The site on this Chitinophaga 4'-phosphopantetheinyl transferase superfamily protein posed a problem of mixed chemistry. Aromatic side chains lay among acidic and basic ones, so a binder had to cover hydrophobic surface while finding partners for the polar groups it buried.

Target sequence: MIGNDIVDLDLAAQESHWQRPGYLDKIFTTQEQSMIANAENSTLMVWLLWSRKEAVYKIINRLSRIRTYAPLKYQCSEENFVTYEGTLYPFKTYQTGNCIHTIAVERSELFDTLEVYTGQREQWNISKDEYGIPFLEGKPVSVSHHGRYAAMIVYNDNNPGNSLIS

Starting minibinder, 76 residues: QELKEYDFIAIVDDADGNETYLFFTFIVPAGVSLEEVAELFLSTVREEVGDDISDDDMFFIVREDDEISWRPLYFN

All structures and effects described here were computed, and none was confirmed by experiment. Each design was made from, and compared with, the parent sequence, meaning the best one up to that point.

## Design 1: F59H+I61M

F59H+I61M made the modelled interaction much weaker. In the binder's third strand, F59 had rested against target Y23 and K26, and I61 against target Y69. The variant could not be placed reliably, so disrupted hydrophobic packing was only a plausible explanation.

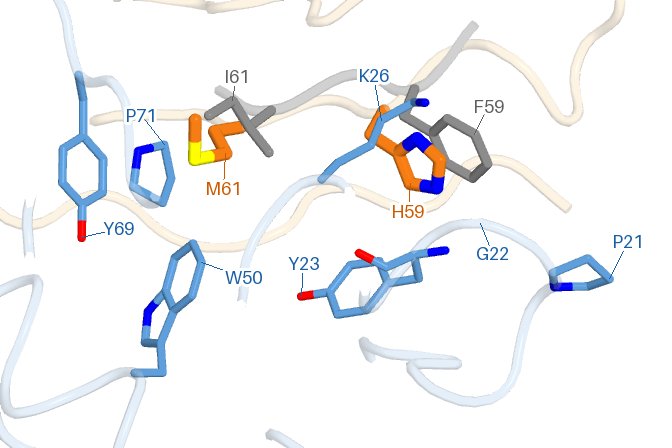
F59H+I61M near target Y23, K26 and Y69, with old side chains gray, new ones orange and target residues blue. Each close-up shows one of several predicted models, with close polar atoms joined by dashes; the text follows the consensus of the predictions, so the two can differ.

## Design 2: D56V+Y74E

With D56V+Y74E, both in loops, the modelled interaction weakened sharply. Binder D56 had only grazed target R20, whereas Y74 had covered target E15, S16 and H17 and hydrogen-bonded to the H17 backbone. No dependable pose emerged, though a carboxylate beside target E15 may have been unfavorable.

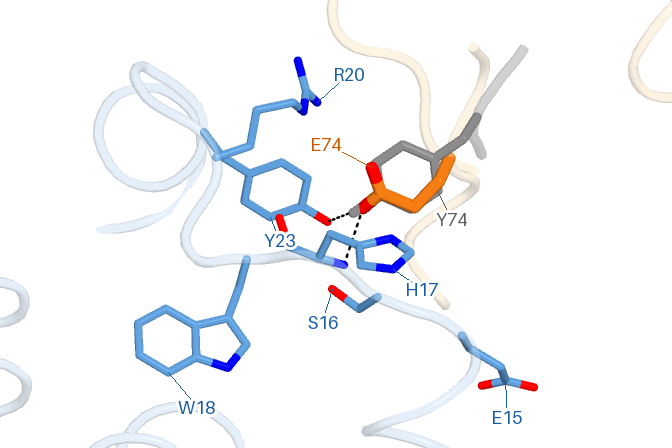
Y74E beside target E15, S16 and H17.

## Design 3: D7S+R71P+Y74F

D7S+R71P+Y74F weakened the modelled interaction. Serine in the first strand lost the salt bridge to target R67, and proline in the C-terminal loop gave up target H146. Binder F74, lacking the hydroxyl, lay against target Y23 with no bond to H17. The whole binder also shifted, obscuring individual effects.

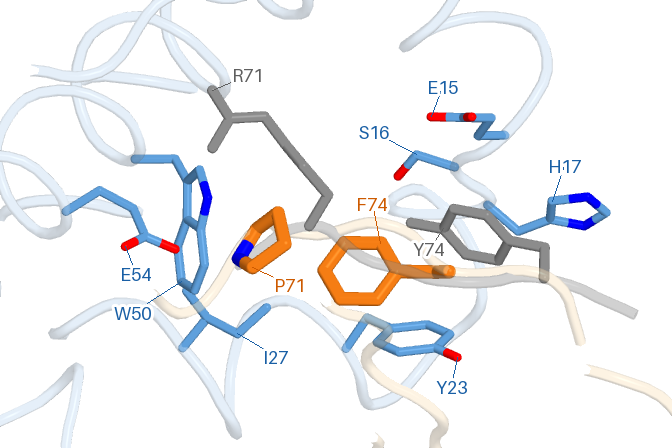
R71P+Y74F near target H17, Y23 and W50, with the old binder laid onto the new pose.

## Design 4: D7E+R71T

The substitutions D7E+R71T gave a weaker modelled interaction. Binder E7 still paired with target R67, but neighboring binder E5 no longer did. Threonine only brushed target H146, where arginine had packed, suggesting that position 71 needed more reach.

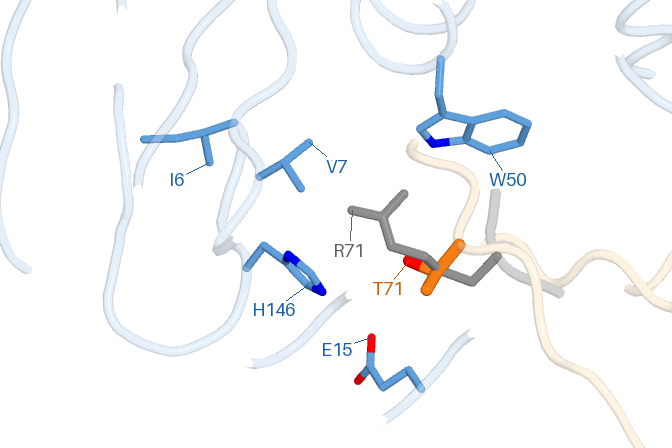
R71T among target E15, W50 and H146.

## Design 5: D56N+F59M+I61T

After D56N+F59M+I61T, the modelled interaction was far weaker. There was no trustworthy pose to inspect. Since binder D56 had scarcely met the target, the likelier cause was a poorer fit of the third strand against target Y23, K26 and Y69.

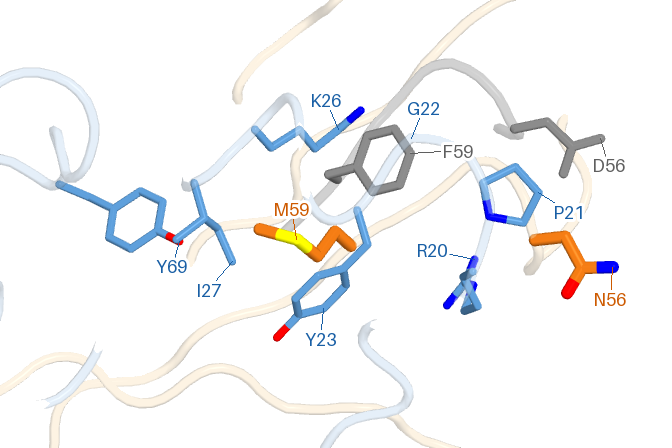
D56N+F59M near target R20, Y23 and K26.

## Design 6: E5L+D7E+E67H

E5L+D7E+E67H left the modelled interaction weaker. Leucine lost the salt bridge to target R67, although binder E7 kept its own. Loop residue E67 had paired with target R121 and hydrogen-bonded to target H145, while histidine merely leaned on H145. Removing acids from basic partners may have been the cost.

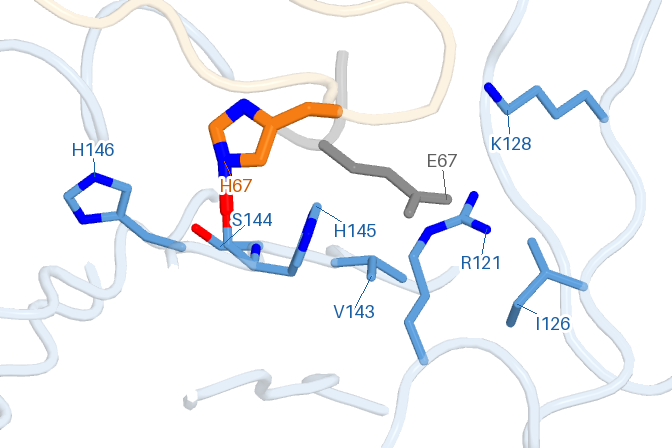
E67H near target R121, V143 and H145.

## Design 7: E67Y+Y74Q

Under E67Y+Y74Q, the modelled interaction got weaker. Tyrosine traded the polar links to target R121 and H145 for packing against I126, K128, P134 and V143. Glutamine stayed beside target S16 and H17 but lost the hydrogen bond. Either change could have been responsible.

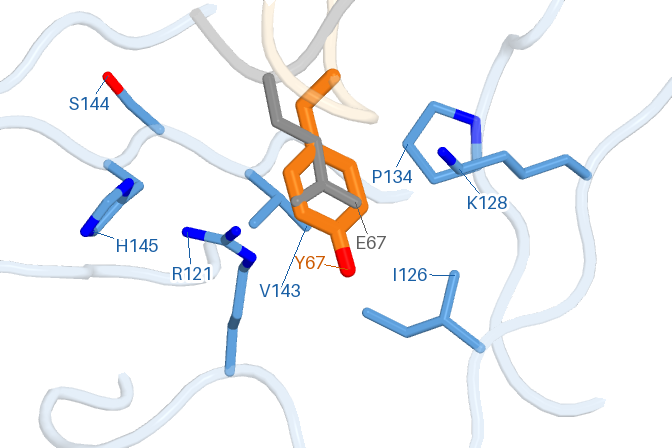
E67Y among target I126, K128, P134 and V143.

## Design 8: E5D+R63H

E5D+R63H produced a weaker modelled interaction. Aspartate kept the charge but was apparently too short to hold target R67. In the third strand, histidine lost the packing and hydrogen bond that arginine had made with target Y57, so reach may have mattered at both positions.

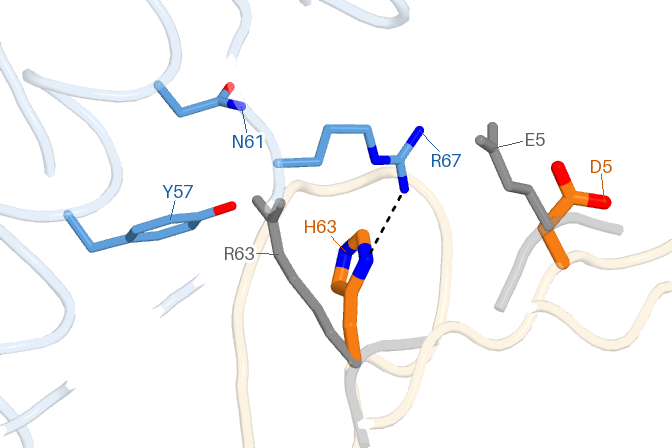
E5D+R63H near target Y57, N61 and R67.

## Design 9: F59V+P72H+Y74R

F59V+P72H+Y74R made the modelled interaction much stronger. Loop residue P72 had hardly reached target S16 and Y23, but histidine hydrogen-bonded to both and nestled against target W47 and W50. A polar aromatic ring plausibly suited this mix of hydroxyls and rings.

Binder R74 bonded to target H17 and, backbone to backbone, to target E15, while the smaller V59 preserved contact with target Y23 and K26. No substitution was tested alone, and all three were carried forward in the new parent sequence.

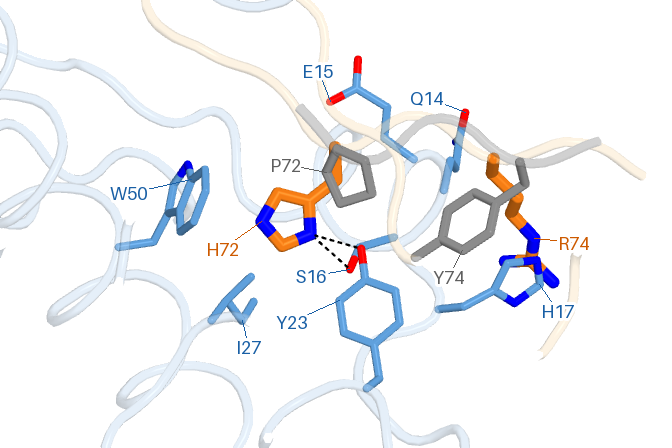
P72H+Y74R among target E15, S16, H17, Y23 and W50.

## Design 10: M58Y+R63Y+W70K

With M58Y+R63Y+W70K, the modelled interaction became far weaker. Loop residue W70 had lain against target E54, Y57 and Y69, with backbone hydrogen bonds to W50 and E54. Lysine found a salt bridge to target D5 but abandoned the aromatic contacts, probably a poor trade. Binder Y63 bonded to target E54 instead of Y57, binder Y58 kept its backbone bond to target R20, and the pose moved.

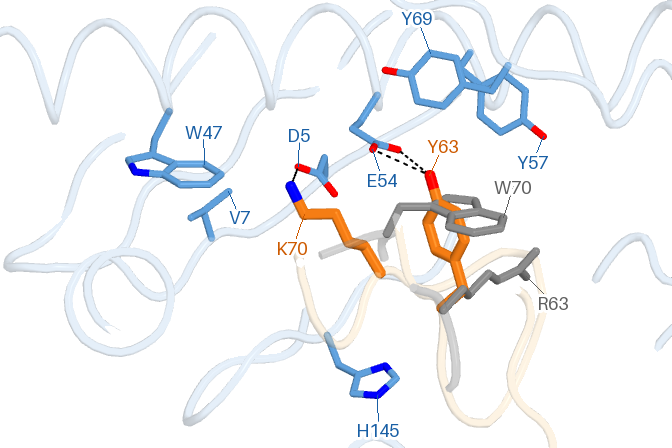
R63Y+W70K near target D5, E54, Y57 and Y69, with the old binder superimposed on the new pose.

## Design 11: Q1M+Y21M+L73H

Q1M+Y21M+L73H weakened the modelled interaction. Position 1 still made no lasting contact, second-strand M21 touched target Y69 as well as A70, and binder H73 settled against target E15. Binder D56 lost a backbone bond to target R20, but the contacts offered no clear explanation.

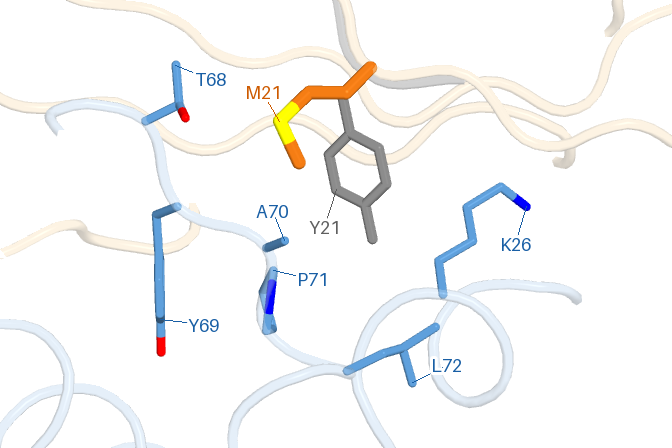
Y21M beside target Y69 and A70.

## Design 12: L34K+I68L

L34K+I68L strengthened the modelled interaction. Loop residue I68 had only skimmed target H145, whereas leucine packed against target K58, perhaps because its different branching fitted the lysine's aliphatic stem. In the binder's helix, K34 just reached target E15. Binder D65 gained a backbone bond to target K128, while binder E67 lost its salt bridge to target R121. Both substitutions entered the parent sequence, their separate contributions unknown.

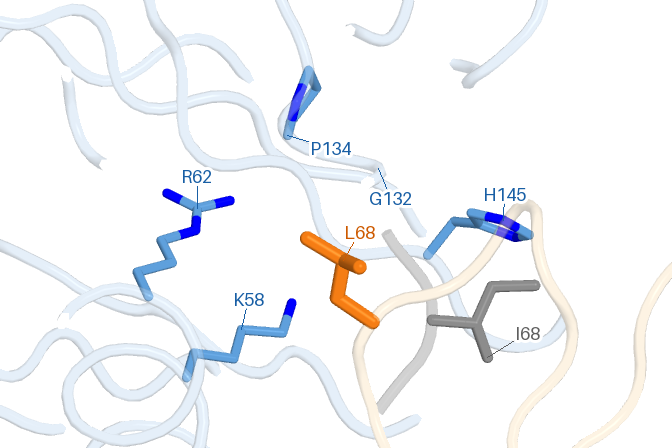
I68L near target K58, R62 and H145.

## Design 13: F23P+V59F+W70F

Following F23P+V59F+W70F, the modelled interaction was much weaker. Proline lost contact with target T68 and, lacking a backbone NH, may have disturbed the second strand. Binder F70 retained aromatic packing but not the hydrogen bond to target Y57. The restored F59 spread onto target R20 and G22, so broader contact there did not rescue the combination.

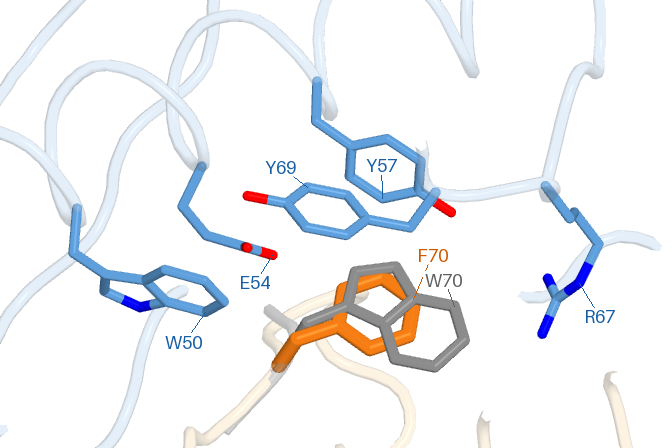
W70F among target W50, E54, Y57 and Y69.

## Design 14: I11Y+S69Q

I11Y+S69Q left the modelled interaction essentially unchanged. First-strand Y11 added packing against target I27 and P71 and a bond to the target Y69 backbone. Loop residue Q69 bonded to target S144 and H145 in place of D5 and K58. Gains and losses may have cancelled, and neither substitution was kept.

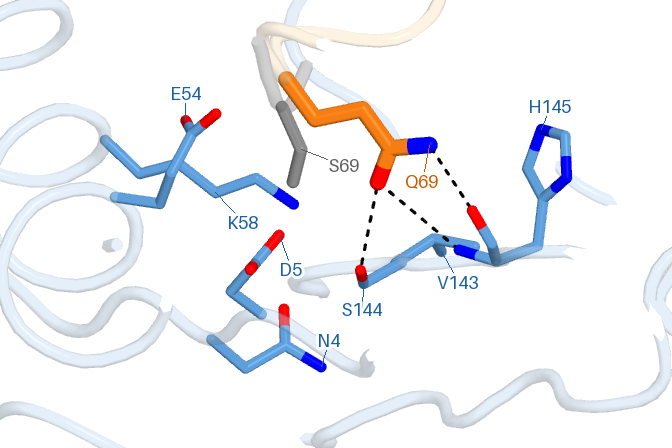
S69Q near target D5, K58, S144 and H145.

## Design 15: I9L+E67I+L73F

With I9L+E67I+L73F, the modelled interaction held about level. First-strand L9 kept target Y69 but lost T68, and binder F73 remained marginal. Binder I67 left target H145 for K128, P134 and V143, suggesting that an acid was dispensable there in this background. The parent sequence stayed as it was.

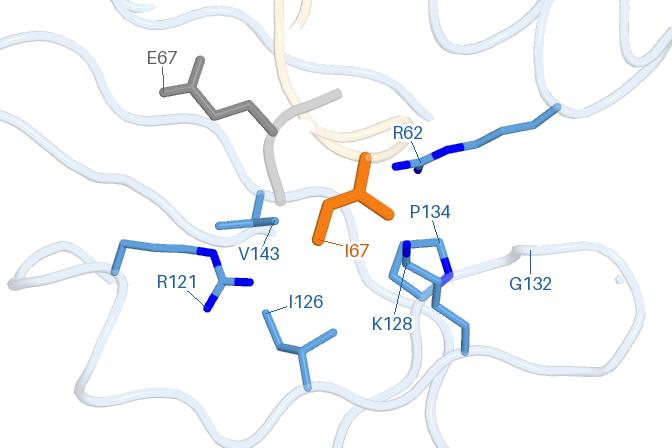
E67I near target K128, P134 and V143, with the old binder overlaid on the new pose.

## Design 16: M58K+V59L+D66Y

M58K+V59L+D66Y greatly weakened the modelled interaction. Binder loop residues M58 and D66 had made backbone bonds to target R20 and H145, respectively, and V59 had sat against target Y23 and K26. Without a reliable new pose, the cause remained unresolved.

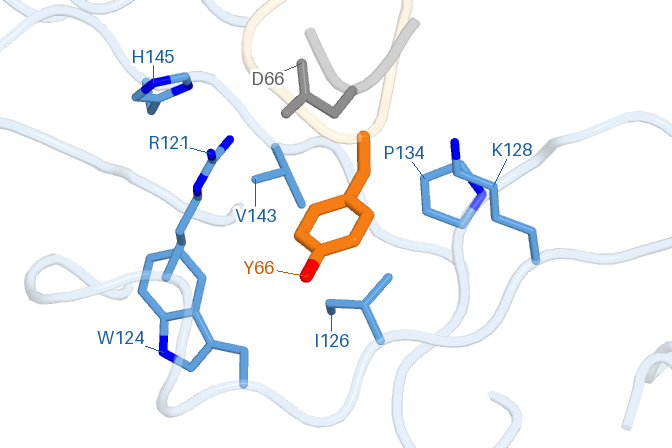
D66Y near target R121, K128 and H145.

## Design 17: E5A+K34R+R74I

The combination E5A+K34R+R74I gave a far weaker modelled interaction. Alanine dropped the salt bridge to target R67, and isoleucine exchanged the hydrogen bonds to target E15 and H17 for packing against S16, Y23 and W50. Binder R34 paired with target E15, but the pose shifted, possibly because those other polar anchors were gone.

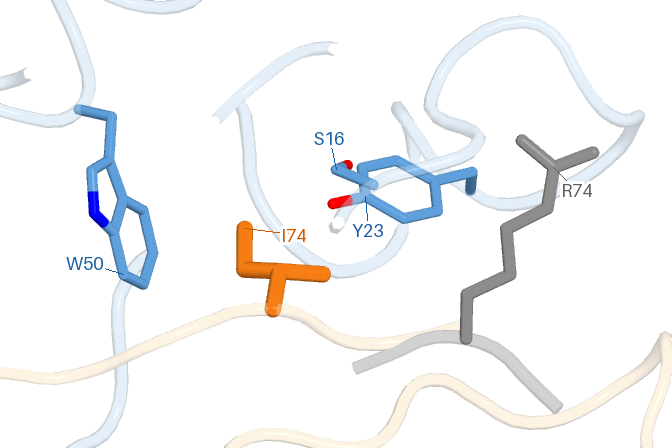
R74I near target S16, Y23 and W50, with the old binder laid onto the new pose.

## Design 18: V12L+D55N

V12L+D55N made no appreciable difference to the modelled interaction. Strand position 12 and loop position 55 stayed at the fringe, near target K26 and R20, respectively. Binder D56 gained a salt bridge to target R20 without evident benefit, and the parent sequence was retained.

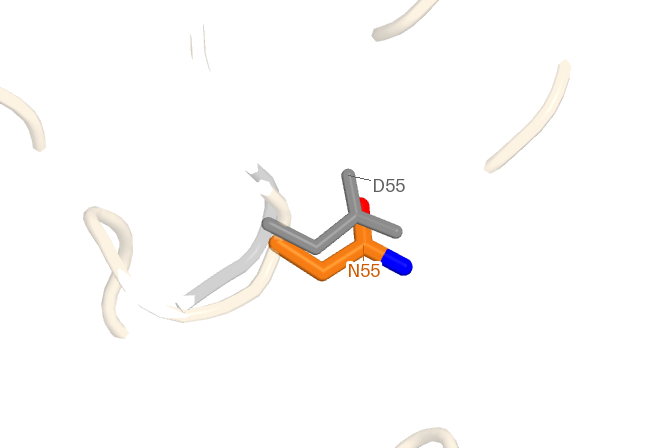
D55N, with no target residue close enough to be drawn.

## What the predictions favored

The best sequence was design 12, carrying L34K+F59V+I68L+P72H+Y74R. Its modelled interaction was much stronger than the starting binder's, and its interface was predicted with confidence.

Final sequence: QELKEYDFIAIVDDADGNETYLFFTFIVPAGVSKEEVAELFLSTVREEVGDDISDDDMVFIVREDDELSWRHLRFN

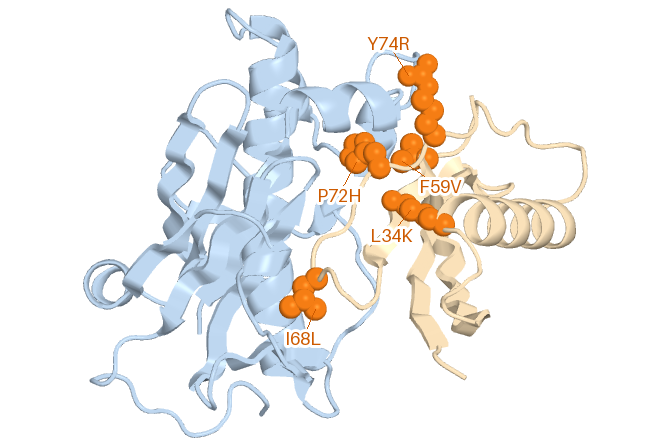
The final complex, with the target pale blue, the binder pale orange and side chains that differ from the start as orange spheres.

The predictions favored a C-terminal binder loop that combined packing with hydrogen bonding. That meant tryptophan at 70 against target Y57 and Y69, histidine at 72 among target S16, Y23, W47 and W50, and a side chain at 74 able to bond to target H17, arginine in the best design. Binder L68 and S69 met target K58, while the long, basic R71 reached target D5 and H146.

Along the binder's strands, the preferred pattern was glutamate at 5 and aspartate at 7 facing target R67, arginine at 63 bonding to target Y57, and hydrophobic V59 and I61 over target Y23, K26, W50 and Y69. Binder positions 9, 11, 12, 55, 67, 69 and 73 each tolerated a substitution in the final background.

Because substitutions came in groups, the warnings were inferences. The predictions argued against putting polar residues at 59 or 61, placing proline in the second strand, replacing W70, shortening the charged side chains at 5, 63 or 71, and giving up the hydrogen bonds at 74.